# A nanobody at the surface of a CinA domain

The starting design is a nanobody whose three binding loops rest on a bacterial CinA C-terminal domain-containing protein.

Target: MEKTGYAAETLIEHLREKHLTLGFAESCTGGLAAAAVVAVPGASDVFCGSVVSYANEVKHDLLGVPDTVLESAGAVSAPCALQMARGALDALGCDIAVSVTGIAGPGGGTEKKPVGTVYIAVASECGARGVRLSLGEAGGRQEIREAAVAAMLRLARAEAERILPF

Starting nanobody: QVQLQESGGGLVQAGGSLRLSCVASGRLRGNNIVVWFRQAPGKERKFVAAIKHRVTKYAESVKGRFTISRDNAKNTVHLQMNSLKPEDTAVYYCHSIYGYRGESYWGKGTQVTVSS

Predicted starting complex, target first:
Amino acid sequence: MEKTGYAAETLIEHLREKHLTLGFAESCTGGLAAAAVVAVPGASDVFCGSVVSYANEVKHDLLGVPDTVLESAGAVSAPCALQMARGALDALGCDIAVSVTGIAGPGGGTEKKPVGTVYIAVASECGARGVRLSLGEAGGRQEIREAAVAAMLRLARAEAERILPF
Amino acid sequence: QVQLQESGGGLVQAGGSLRLSCVASGRLRGNNIVVWFRQAPGKERKFVAAIKHRVTKYAESVKGRFTISRDNAKNTVHLQMNSLKPEDTAVYYCHSIYGYRGESYWGKGTQVTVSS
């Protein structure tokens, strides 16, 4: 918990120094990534917002995730996370967008994608890339969601360091 | 789909000022880079100024005389040109570059003529 607050603080300061802006595409986190960032005074200097695309139709309509991806790989998948991040980059007009989609539980897991399976992705001028996380040992539903937020903030920071100065 | 339209050019005496505007038909986002270029007769287009979010850059030849700014409410980027010189005579073009997609758009240009 304290680590996430520190991570958000340092991320905001780093983004401010580089004149970069941040946005999110959330699903299983339900706005927790946005809340973590907004909790930092001065976040409005760098934070554009978050699209909480919980339903598949919202992922499609607001973030442009293709129906073919949702119908084949599904919402909890690398292709979906990548498209969510790219969609948020376009929709929010930010420099960095980080997405998250996953299975926070207690239900919804499968043998191939158990509870705690979470995909995150980041998009920027450098392209887009994703990471699959296995967060089942974080605890219950809330702990999985919070662990996902912590990973999103680290991915955003890593991407900010990759972006060349304007 | 985005169209850019420049305005504000004209004839002005050396030492005078002009304010150019570039209005976009689509919403300009903070991550769009908007650049002013100019092209004198028979020469290549040359960089003048750029803006991304609140960060600005200028060609050495115009630093201190020109100011680029953004008005998000009006979807417009401005170039304030002060202390104009005859060598500033050119067609001025507005250019927008969209972030990670790399799409770019050009306006049709506006003529600036600075007389002695």

CDR1 lies along the target's G93–C94 loop, CDR2 meets D95, E125 and the terminal F166, and CDR3 reaches the helix carrying R86, L89 and D90. Numbering is sequential along each chain, rather than by an antibody scheme.

All structures and outcomes here are computed, not measured. Swaps are in the nanobody, and the residues they touch are the target's. Each mutant is compared with the reference, the best design so far.

## CDR2 and its neighbours

What does I33V+K52H+V55N do to binding? All three original residues lie against F166; K52 also forms salt bridges with D95 and E125, and V55 touches H19.

Result: It impairs predicted binding, and no reliable pose emerges. Histidine is short and mostly uncharged, so probably replaces lysine poorly, while the other swaps reduce nonpolar cover for F166.

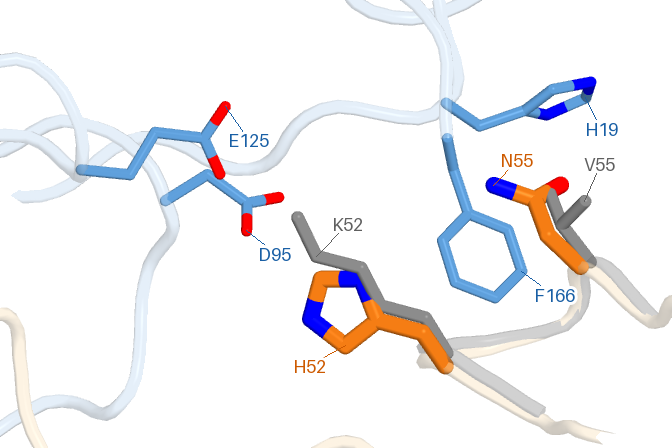
K52H and V55N overlaid on the earlier pose near H19, D95, E125 and F166, with old side chains gray, new ones orange and target residues blue. Dashes in these pictures mark polar contacts in a single prediction; the text follows the consensus of the predictions, so the two can differ.

Does K52V+H53K bind more tightly than the reference? Beside K52 and its salt bridges, H53 touches T21 and hydrogen-bonds to D95.

Result: No; predicted binding is weaker, with the placement uncertain. A lysine one position along apparently cannot make up for what is removed.

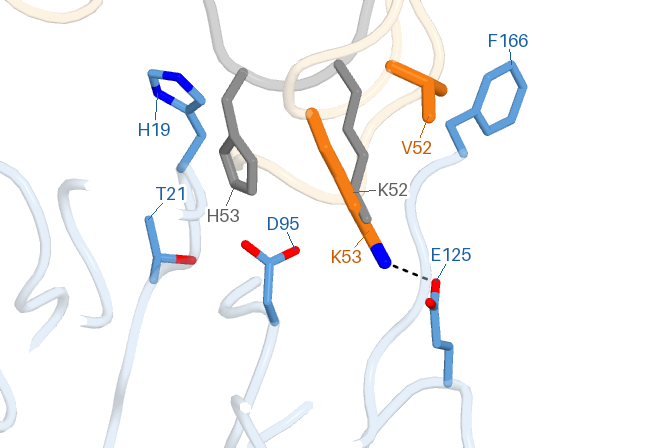
K52V and H53K with H19, T21, D95, E125 and F166.

What is the effect of N31D+A50V+R101Y? N31 hydrogen-bonds to the C94 backbone, A50 grazes F166, and R101 pairs with D90.

Result: Negative, in the prediction. The pose is unresolved, but tyrosine cannot form the salt bridge, and aspartate adds negative charge near an acidic patch.

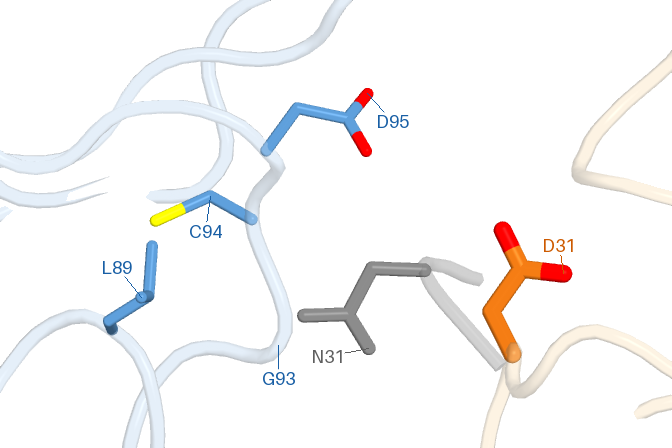
N31D overlaid on the earlier pose near L89, G93, C94 and D95.

How does R29P+H53R+Y100F affect binding? R29 rests on G93, H53 on T21 and D95, and Y100 on R86 and L89.

Result: It is expected to impair binding. No dependable pose shows why, though proline may constrain CDR1 and arginine may fit poorly in histidine's place.

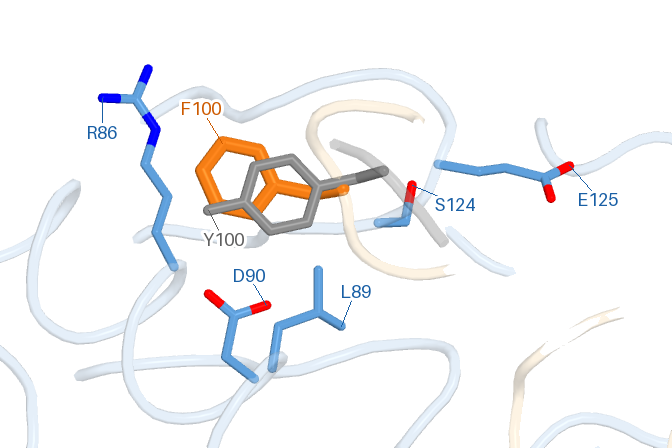
Y100F with R86, L89, D90, S124 and E125.

Is A50V+K57S a tighter binder? A50 only brushes F166, whereas K57 lies against it and hydrogen-bonds to its backbone.

Result: No; modelled binding is weaker and the pose uncertain. Serine probably lacks the reach to hold the target's chain end.

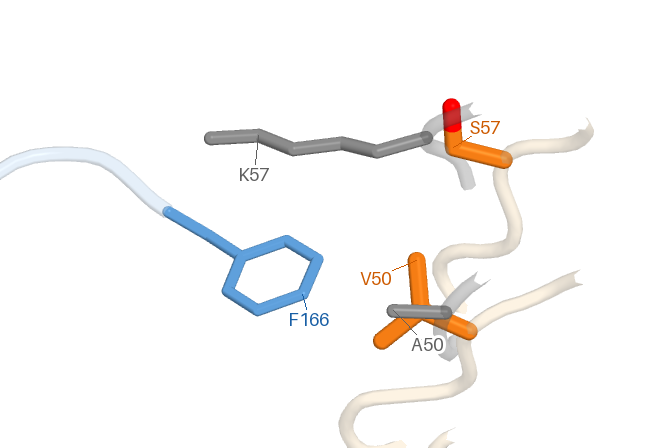
A50V and K57S with F166.

What is the effect of R29M+N31Y+K52F? R29 and N31 contact the G93–C94 loop, and K52 bridges D95 and E125.

Result: Negative, as computed, with no settled pose. Two positive charges go and two bulky rings arrive, plausibly a poor match for this polar surface.

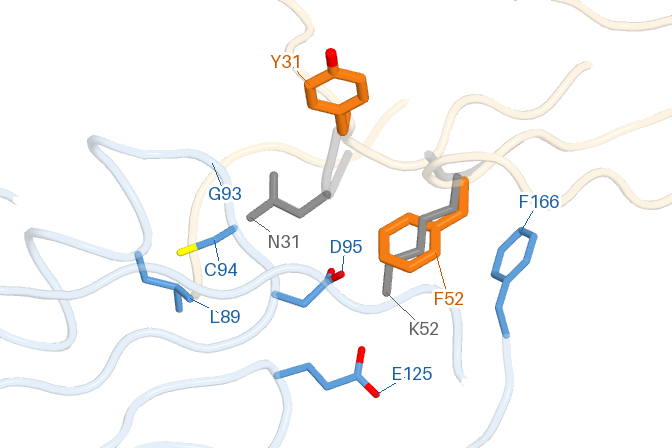
N31Y and K52F overlaid on the earlier pose near G93, C94, D95, E125 and F166.

## CDR3 and the acidic patch

What does I51E+G99K do to binding? I51 scarcely reaches F166, and G99 has no lasting target contact.

Result: It greatly enhances predicted binding, and this mutant becomes the reference. K99 lies against E125, while E51 remains peripheral. R29 gains contact with D90, N31 hydrogen-bonds to the L89 backbone and Y100 to D95, although H53 loses its packing on D95. A long, positive side chain beside E125 seems the likelier cause, but neither swap is tested alone.

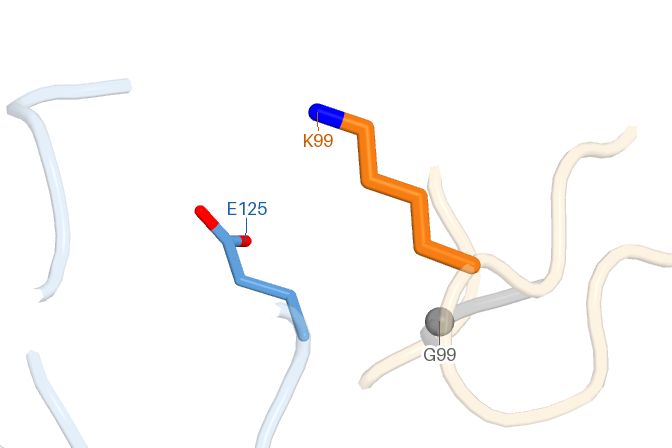
G99K with E125.

Does Y98K+Y100D bind more tightly than this reference? Y98 hydrogen-bonds to D90; Y100 covers L89, D95, S124 and E125 and hydrogen-bonds to D95.

Result: No; binding is predicted to weaken. K98 gains a salt bridge with D90, but D100 puts a like charge near that residue and packs only against L89. CDR1's recent gains disappear. Repulsion and the missing ring may outweigh the new pairing.

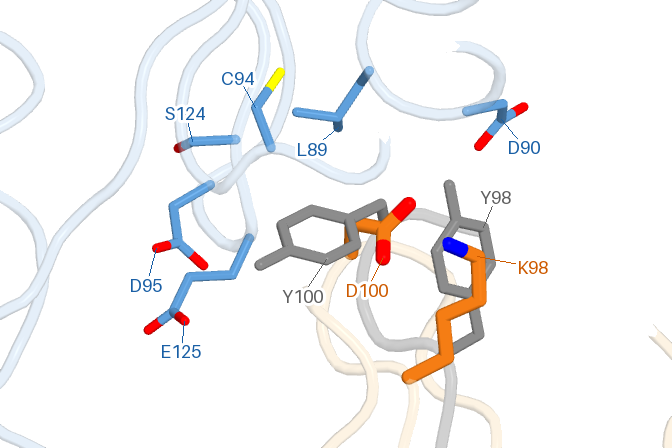
Y98K and Y100D with L89, D90, D95, S124 and E125.

How does G30E+A50R+K52E affect binding? G30 skims G93, A50 skims F166, and K52 touches F166 while pairing with D95.

Result: Negative, by a large predicted margin, and no trustworthy pose is found. Glutamate at 52 would face the target's acids, and arginine may crowd position 50.

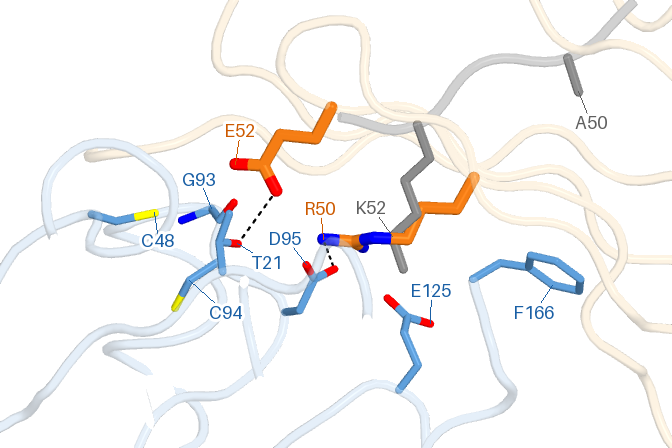
A50R and K52E with T21, D95, E125 and F166.

## CDR1 and CDR3 along the helix and loop

What does N31S+E51I+Y100F do to binding? N31 bonds to the backbones of L89, G93 and C94, E51 grazes F166, and Y100 donates a hydrogen bond to D95.

Result: It enhances predicted binding, and all three swaps enter the reference. S31 makes two hydrogen bonds with the G93 backbone, F100 lies on R86, L89 and S124, and H53 settles back against D95. The restored I51 stays peripheral. Small serine may fit the loop better, and the ring seems not to need its hydroxyl. Y100F also appeared in an earlier losing mutant, so its companions matter.

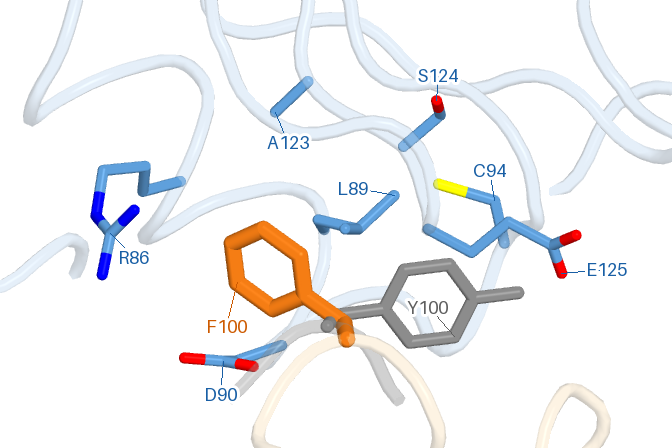
Y100F with R86, L89, D90, S124 and E125.

Does S31N+K99P tighten binding further? S31 holds the G93 backbone, and K99 rests on E125.

Result: No; computed binding is weaker. N31 regains its bond to C94 and F100 reaches G127, but P99 hardly meets E125 and H53 no longer packs against D95. Losing lysine's reach and charge is a plausible cause.

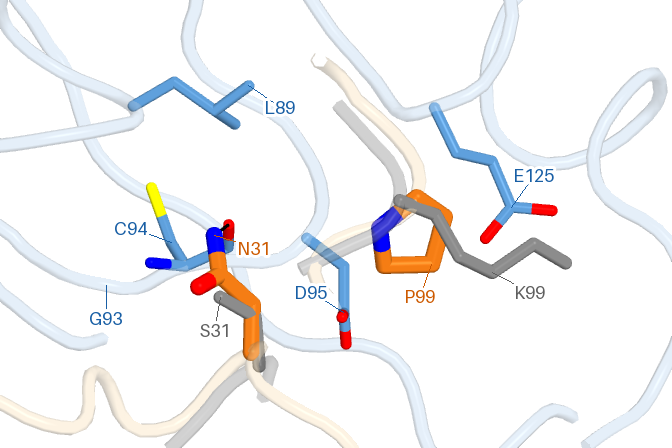
S31N and K99P with G93, C94, D95 and E125.

What is the effect of S31N+F100Y+R101L? S31 bonds to G93, F100 covers R86, L89 and S124, and R101 pairs with D90 while lying near the positive R86.

Result: Negative, the model predicts. N31 bonds to C94, Y100 bonds to R86 and R29 forms a salt bridge with D90, yet L101 makes no stable contact. These additions may not repay the loss of R101's salt bridge.

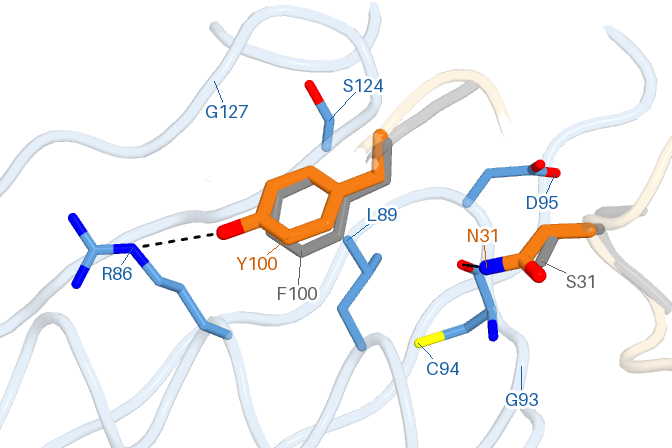
S31N and F100Y with R86, L89, G93, C94 and S124.

How does G30S+S31N+R101L change binding? G30 brushes G93, S31 bonds to it, and R101 pairs with D90.

Result: It sharply impairs predicted binding. S30 adds a hydrogen bond to the G93 backbone; the changes at N31, L101 and R29 repeat the previous mutant's. The contacts do not explain the larger drop, though the loop may need glycine's flexibility.

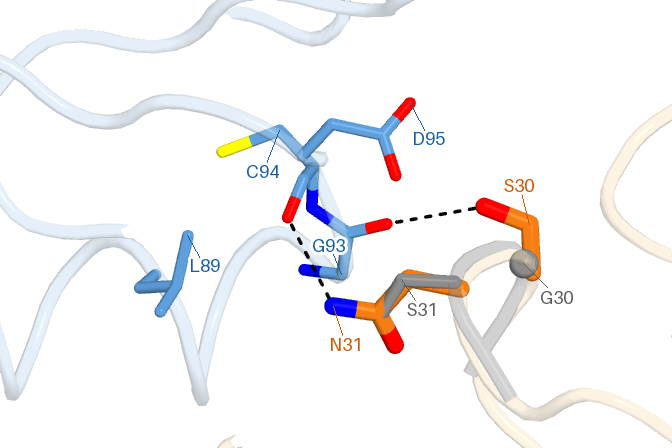
G30S and S31N with L89, G93, C94 and D95.

## CDR2 and CDR3 around D45, D90 and F166

Does R54D+Y98K bind more tightly than the reference? R54 lightly touches D45, and Y98 hydrogen-bonds to D90.

Result: No; predicted binding is much weaker. K98 again pairs with D90, but D54 has no lasting contact. R27 loses its bonds to the D90 and A91 backbones, and S31 loses one to G93. Both Y98K mutants lose CDR1 contacts, suggesting that tyrosine helps position that loop. Aspartate near D45 may add to the cost.

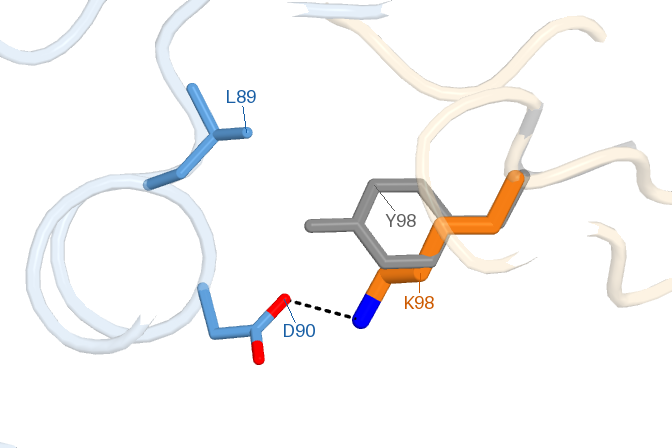
Y98K with L89 and D90.

What is the effect of A50D+Y98N? A50 sits at the edge of F166, and Y98 bonds to D90.

Result: Negative, strongly so in the prediction, with no credible pose. Asparagine may be too short to replace tyrosine, and a charge beside the F166 ring may be unwelcome.

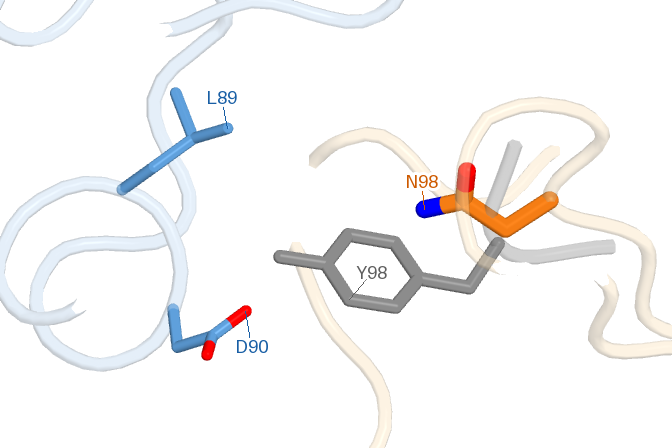
Y98N overlaid on the earlier pose near L89 and D90.

## What the target asks of a binder

The best design carries N31S+G99K+Y100F. Its predicted binding is far better than the starting design's, and its interface is modelled with moderate confidence.

Final nanobody: QVQLQESGGGLVQAGGSLRLSCVASGRLRGSNIVVWFRQAPGKERKFVAAIKHRVTKYAESVKGRFTISRDNAKNTVHLQMNSLKPEDTAVYYCHSIYKFRGESYWGKGTQVTVSS

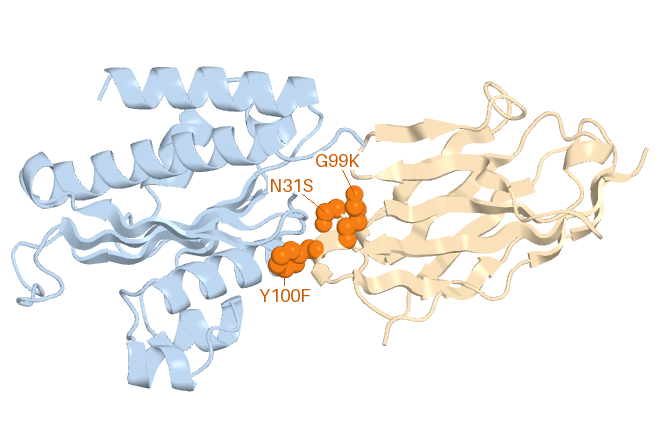
The final complex, with the target pale blue, the nanobody pale orange and side chains that differ from the start as orange spheres.

Since every mutant combines swaps, preferences at single positions are inferences. The predictions favor long, positive nanobody side chains facing the target's acids: K52 at D95 and E125, K99 at E125, and R101 at D90. They also favor rings, with F100 over the target's R86, L89 and S124, Y98 bonding to D90, and H53 bonding to T21 and D95.

In CDR1, they favor G30 and a small, polar S31 beside the target's G93, with R27 and R29 holding the helix backbone. Around the target's F166, they favor nonpolar I33 and V55, a small A50, and K57 reaching the backbone.

The predictions argue against new acids facing this surface, removing the charge at 52, 99 or 101, and trading Y98 for lysine. An added hydrogen bond or salt bridge is no guarantee of better predicted binding, especially when existing contacts are lost.